The starting design was a nanobody directed at a bacterial DUF861 domain-containing protein.

Target sequence: MRATRDELPILFGAEPATVRGADWEGLRAMIVSLPAGTDLAPVLKGLPNDLCPCPHWGYVLKGRIRVTYAEGEEILRAGDLFYLPPGHTPLVEEDVEFVEFSRPAEHQAVLDVVERNVAAAGAA

Starting nanobody: QVQLQESGGGLVQAGGSLRLSCATSTHSLDLLTVAWFRQAPGKEREFVAVLFGLINRTDYANSVKNRFTISRDNAKNTVYLQMNSLKPEDTAVYYCAAVVLSFDGYRESDYDNWGQGTQVTVSS

A model of the two together, with the target as the first chain:
Amino acid sequence: MRATRDELPILFGAEPATVRGADWEGLRAMIVSLPAGTDLAPVLKGLPNDLCPCPHWGYVLKGRIRVTYAEGEEILRAGDLFYLPPGHTPLVEEDVEFVEFSRPAEHQAVLDVVERNVAAAGAA
Amino acid sequence: QVQLQESGGGLVQAGGSLRLSCATSTHSLDLLTVAWFRQAPGKEREFVAVLFGLINRTDYANSVKNRFTISRDNAKNTVYLQMNSLKPEDTAVYYCAAVVLSFDGYRESDYDNWGQGTQVTVSS
Repeated sequence: MRATRDELPILFGAEPATVRGADWEGLRAMIVSLPAGTDLAPVLKGLPNDLCPCPHWGYVLKGRIRVTYAEGEEILRAGDLFYLPPGHTPLVEEDVEFVEFSRPAEHQAVLDVVERNVAAAGAA
Repeated sequence: QVQLQESGGGLVQAGGSLRLSCATSTHSLDLLTVAWFRQAPGKEREFVAVLFGLINRTDYANSVKNRFTISRDNAKNTVYLQMNSLKPEDTAVYYCAAVVLSFDGYRESDYDNWGQGTQVTVSS
């Protein structure tokens, strides 16, 4: 099975900032597009230490992303194969596109918190 | 619903400066897209400036570019419009508007929450 970016359903966001993906054989396969300046820290509030606990495996197709951990940080660039252990927050420095794989239950637990933070932002 | 209240309008001489404030009821200003619109007498409401909170990006109408600056103070959940080098044609009622996680915020129809407006009058 295969899909292009545009064939994958949006799991979170709206153009130009999207997480698109599908669950294939026990893995969540994703293509993520985020414009420069995107800071996901606000949507992660309420997770342990306000950091993403979901491990990610992936590959950067284009752009540049700064990943912050509880102690330290690293830069991912186009052409990097990566593993992000639990406890990370991304900041997009150049318009980025990357492929990412995660376990569906761990990723969904993060999305549930993200959706709660979005709903709270619009509530009085 | 997010509630919005503008303040800071008034009478100012051409060439002068004024700062408008848009106080919001949100807990998470970083997740809002907030814009300023203005309406001169007998004219349609027009776009002035936008701040896309999640991607920390701003944009401006051509008529105000390099004279006006949109900014925010997250601790106060307030968005500002700094207006410099004011001209008589800037005379209008200024409105702030907000929507959650929008990346297309240039038209009135993109917003579902509006303030009551504040009058700015620039005398020659």

Residues are numbered sequentially along each chain, not by an antibody scheme. All structures and changes in binding were computed, and none was confirmed by measurement.

The binder sat with CDR1 against the target's helical residues P42, V43, N117 and A121. CDR2 followed the target's P35–D39 loop, with binder R57 forming a salt bridge to target D95. CDR3 met target F12, V118 and the A14–A17 loop. Each step altered the best design so far, called the parent.

## Step 1: S28→R and I55→V

Binder S28 in CDR1 had touched target A121, and I55 in CDR2 had rested against target P35 and T38. Following the two swaps, the complex was predicted to be more stable, and this variant became the parent.

R28 kept the A121 contact and hydrogen-bonded to target N117 and the P42 backbone, despite lying near the positively charged K45. V55 touched target G37 and T38, while binder L32 and V100 gained contact with A121. Arginine's reach may have helped by bridging the target's helices, but this step could not separate the swaps.

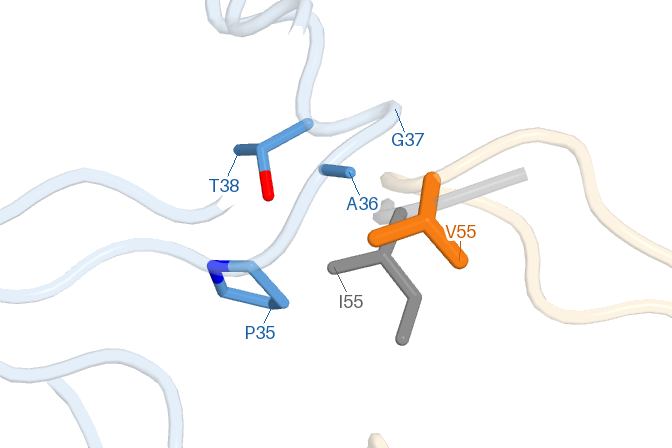
Binder I55→V beside target P35, A36, G37 and T38, with the old side chain gray, the new one orange and target residues blue. Only one of the repeated predictions is pictured each time, with dashes for its possible hydrogen bonds; the text goes by what most predictions agree on, which may be fewer bonds.

## Step 2: G53→P

Binder G53 in CDR2 had made no lasting contact with the target. In the G53→P variant, the binder's computed hold was stronger, and the swap was carried forward.

P53 made no lasting contact either, and a few others disappeared, including that of binder D30 with target P42. The contacts therefore did not explain the gain. Proline restricts the backbone and may have steadied CDR2.

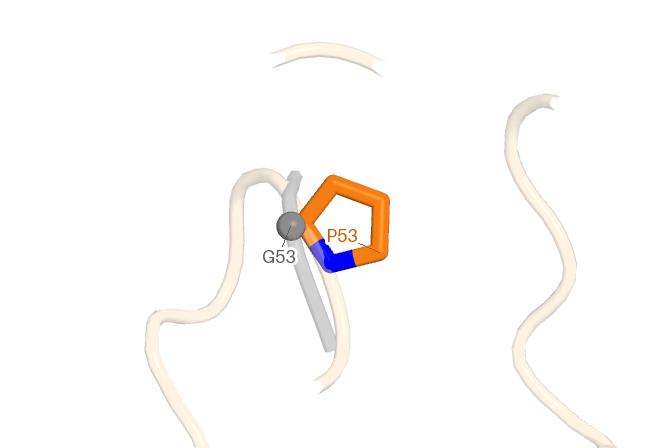
Binder G53→P, with no target residue close enough to be drawn.

## Step 3: L31→M

Binder L31 in CDR1 had nestled among target P42, N117 and A121. With L31→M, the design ended up binding worse in the model, and leucine stayed.

M31 reached target V118 but lost P42, while binder S25 gained a hydrogen bond to the target's A124 backbone. Leucine's branched tip probably spanned the gap between the helices better than the slender, flexible methionine.

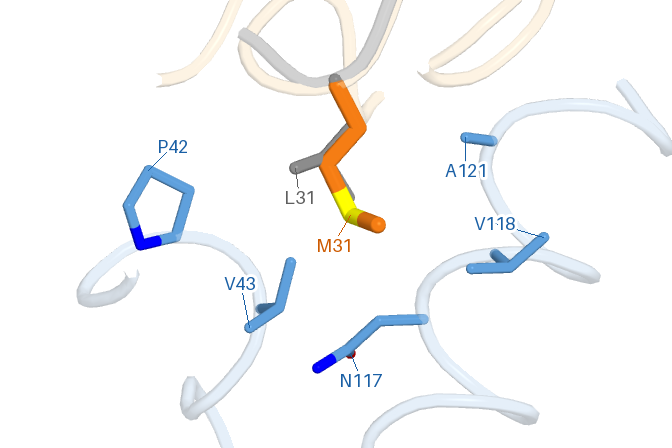
Binder L31→M among target P42, V43, N117, V118 and A121.

## Step 4: V55→I

Binder V55 had lain against target G37 and T38. Restoring isoleucine seemed to enhance predicted affinity, giving a new parent that retained R28 and P53.

I55 touched target P16 and P35. Binder L54 gained target F12, N56 hydrogen-bonded to the G37 backbone, and D30 regained P42, although framework V2 lost a backbone hydrogen bond with target G122. The extra carbon probably helped fill the nonpolar space between the two prolines. This also suggested that R28 had supplied the gain in step 1.

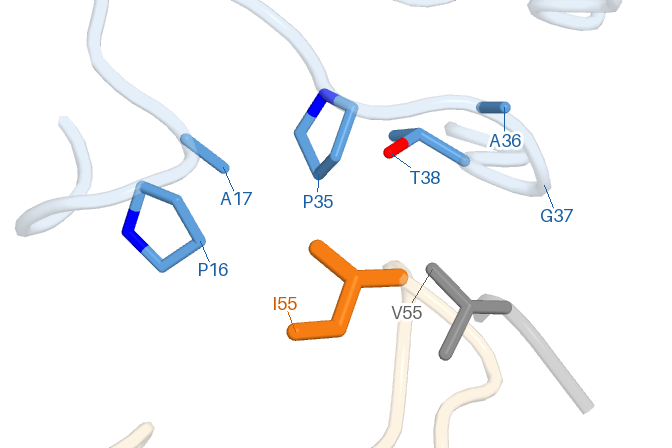
Binder V55→I beside target P16, A17 and P35–T38.

## Step 5: D104→K

Binder D104 in CDR3 had no persistent partner on the target. After D104→K, the modelled interaction was essentially undisturbed, and the parent was kept.

K104 also found no partner. Charge reversal probably mattered little because the side chain lay outside the interface.

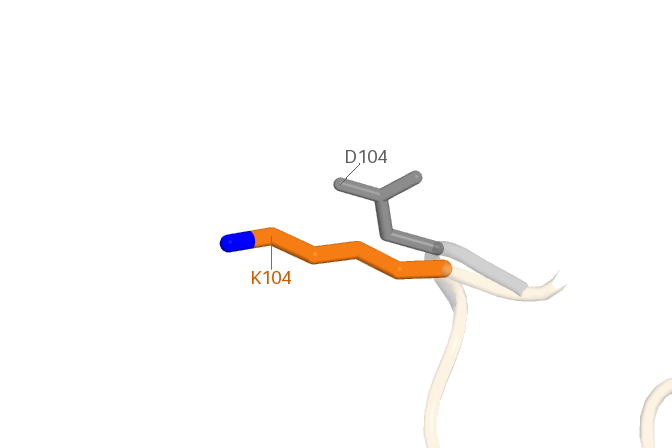
Binder D104→K, with no target residue near enough to show.

## Step 6: L31→V

Binder L31 had contacted target P42, N117 and A121. The L31→V variant was predicted to bind less strongly and was set aside.

Of those partners, V31 kept only A121. Binder R28 added contacts with target N117 and A120, but L32 lost A121 and L54 lost F12. Valine was probably too short. Like methionine, it missed P42, suggesting that shape mattered here as well as hydrophobicity.

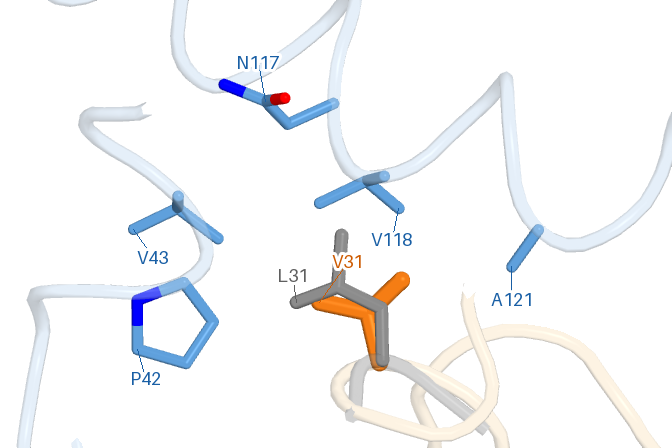
Binder L31→V near target P42, V43, N117, V118 and A121.

## Step 7: T26→L and F103→L

Binder T26 in CDR1 had hydrogen-bonded to the target's A121 backbone, and F103 in CDR3 had covered target A14, P16 and A17. Following these swaps, the computed complex was far less stable, and neither was kept.

L26, lacking a hydroxyl, only grazed target A121, G122 and A123. L103 retained just P16, and binder L54 lost target F12, P42 and V43. The missing hydrogen bond, the loss of the broad aromatic ring, or both could have been responsible.

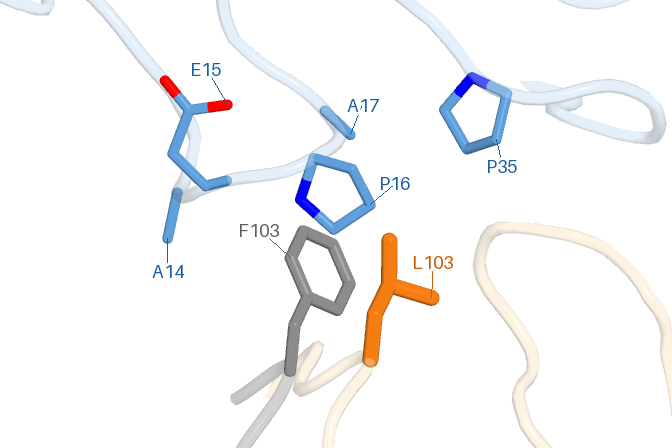
Binder F103→L beside target A14, E15, P16, A17 and P35.

## Step 8: G105→A

Binder G105 in CDR3 had not engaged the target consistently. In the G105→A variant, the predicted hold was about the same, and the parent remained.

A105 likewise stayed clear, although binder L31 picked up target V43. The loop apparently had room for a methyl group but gained nothing from it.

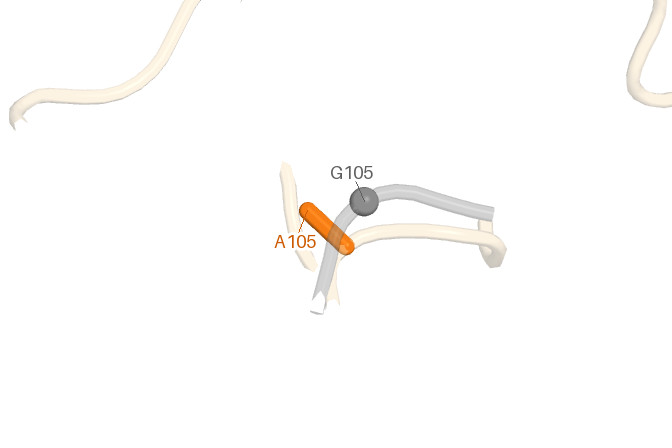
Binder G105→A, with no target residue within drawing range.

## Step 9: R28→V

Binder R28 had hydrogen-bonded to target N117 and the P42 backbone, touched A121 and sat near K45. With R28→V, the design ended up with weaker computed binding, so arginine stayed.

V28 kept only the A121 contact, while binder L32 lost A121 and L54 lost target F12. Arginine's hydrogen bonds apparently outweighed any repulsion from K45. Neither valine nor the original serine had made them.

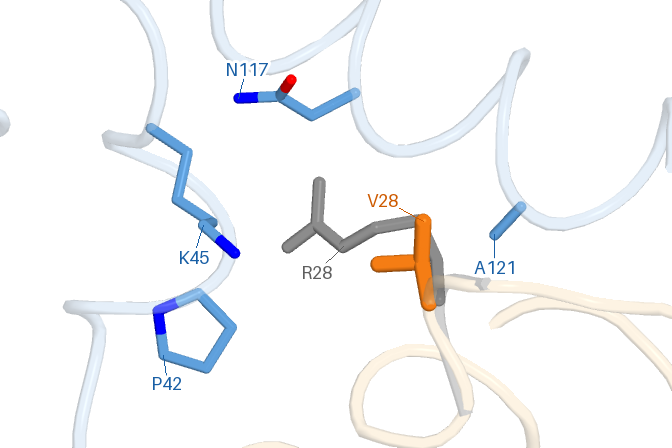
Binder R28→V near target P42, K45, N117 and A121.

## Step 10: D30→M and N56→H

Binder D30 in CDR1 had touched target P42, and N56 in CDR2 had hydrogen-bonded to the target's G37 backbone. The pair of swaps seemed to diminish predicted affinity sharply and was discarded.

M30 still touched P42, and H56 formed a backbone hydrogen bond with G37 while contacting target D39. However, binder R28 lost its bond to P42, R57 lost its salt bridge to target D95, and L54 lost F12. These indirect losses probably mattered, though neither swap could be blamed alone.

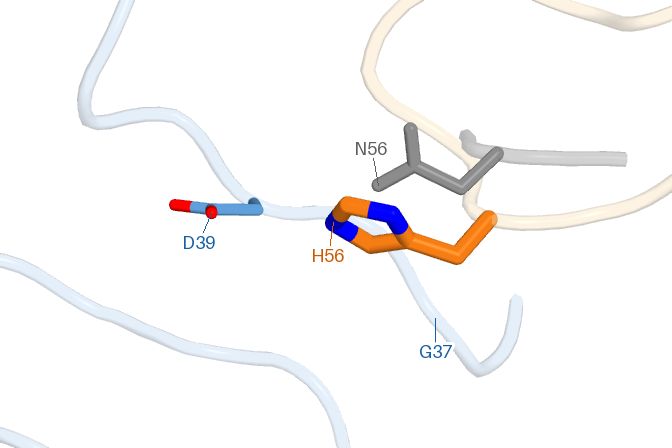
Binder N56→H beside target G37 and D39.

## Step 11: I55→N

Binder I55 had sat against target P16 and P35. Due to I55→N, the modelled interaction was severely undermined, and isoleucine was retained.

N55 touched only target G37. Binder L54 gained target T38 but lost F12 and V43, and D30 lost P42. A polar amide probably suited the proline rings poorly. Like valine, asparagine reached neither of them.

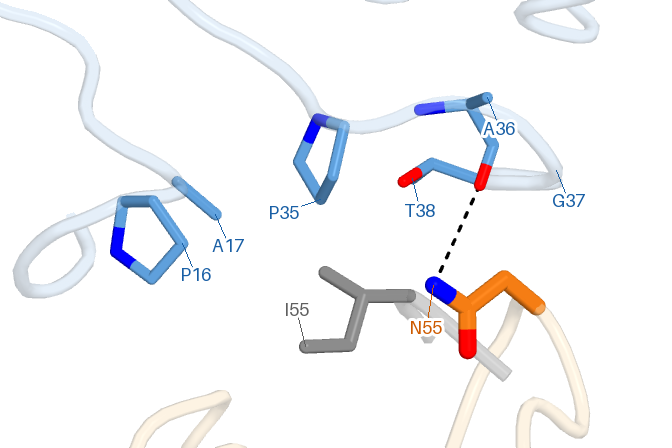
Binder I55→N near target P16, A17 and P35–T38.

## Step 12: V100→H

Binder V100 in CDR3 had leaned on target V118. The V100→H variant was expected to bind far less strongly and was not adopted.

H100 still touched V118, and the only contact lost was between binder L31 and target A121, which hardly explained so large a drop. The bulkier, more polar ring may have fitted poorly against the helix.

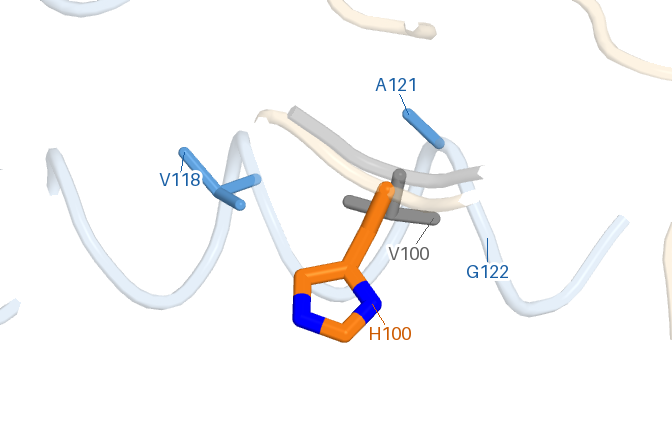
Binder V100→H beside target V118, A121 and G122.

## Step 13: V100→Y and F103→Y

Binder V100 had touched target V118, and F103 had spread over target A14, P16 and A17. Following the two tyrosine swaps, the complex was predicted to be far less stable, and the parent stood.

The variant could not be placed reliably on the target, so its contacts were unknown. Crowding at position 100 would fit the histidine result, but the added hydroxyl at 103 might also have contributed.

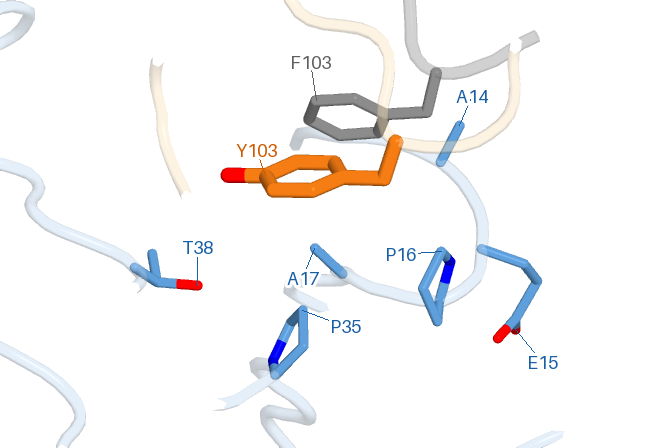
Binder F103→Y with target A14–A17, P35 and T38.

## Step 14: G105→A and R107→P

Binder G105 and R107, both in CDR3, had lacked stable target contacts. In the double variant, the computed hold was roughly unchanged, and the swaps were not carried forward.

Neither new residue engaged the target. Binder L31 gained target V43 and F103 gained E15, while L31 and L32 lost A121. This stretch appeared tolerant, although proline brought no benefit like that at position 53.

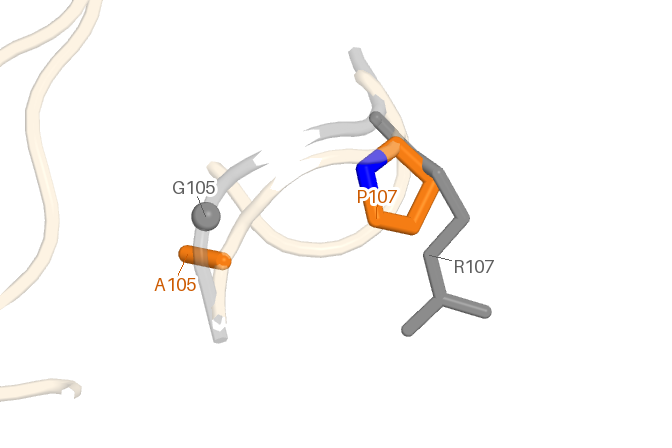
Binder G105→A and R107→P, with no target residue close enough to appear.

## Step 15: D30→W

Binder D30 had rested against target P42. With D30→W, the design ended up binding far worse in the model, and aspartate stayed.

W30 touched target P42 and K45, but binder R28 lost its hydrogen bond to P42, and L31 lost contact with that residue. The same R28 bond had vanished with M30 in step 10. The small, acidic aspartate may have helped position R28 in a way the larger, uncharged side chains could not.

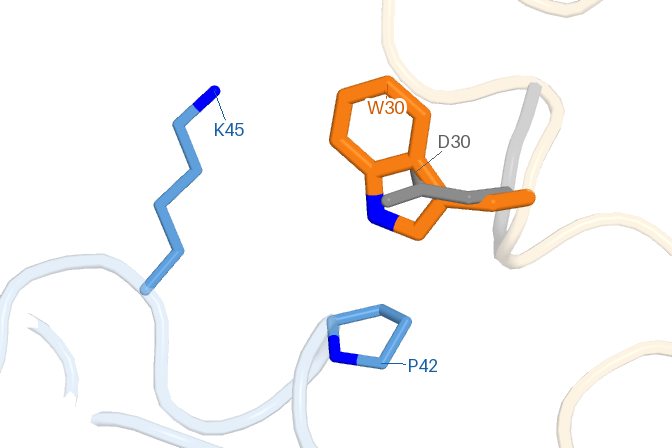
Binder D30→W beside target P42 and K45.

## What the predictions favored

The best design was the parent from step 4, which differed from the start by S28→R and G53→P. It was predicted to bind far better than the starting design, with a confidently modelled interface.

Final nanobody: QVQLQESGGGLVQAGGSLRLSCATSTHRLDLLTVAWFRQAPGKEREFVAVLFPLINRTDYANSVKNRFTISRDNAKNTVYLQMNSLKPEDTAVYYCAAVVLSFDGYRESDYDNWGQGTQVTVSS

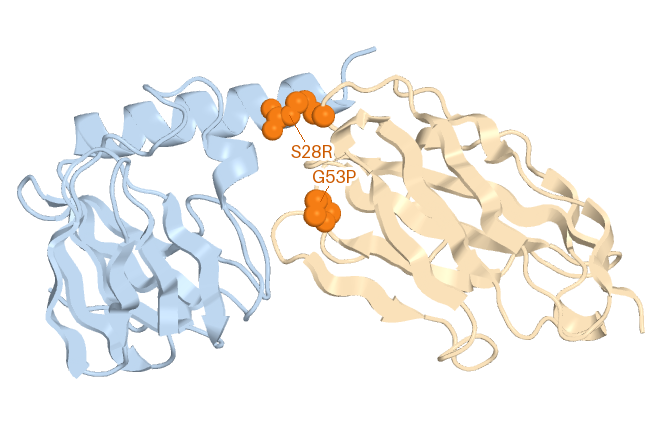
The final complex, with the target pale blue, the binder pale orange and the side chains that differ from the start as orange spheres.

Against the target's helices, the predictions favored a long hydrogen-bond donor at binder position 28, a small acidic residue at 30, leucine at 31 and compact, nonpolar valine at 100. Along the target's loops, they favored isoleucine at 55 against P16 and P35, with proline nearby at 53.

Binder L54 and L101 supplied further nonpolar contacts but were never varied, nor was R57, the partner of target D95. The backbone-binding T26 and N56 and the aromatic F103 appeared worth keeping, though they were changed only in pairs.

Swaps at binder positions 104, 105 and 107 made little predicted difference. The changes to avoid were bulky residues at 30 or 100, shorter or polar ones at 55, replacements for L31 that missed target P42, and removal of the hydrogen bonds made by R28.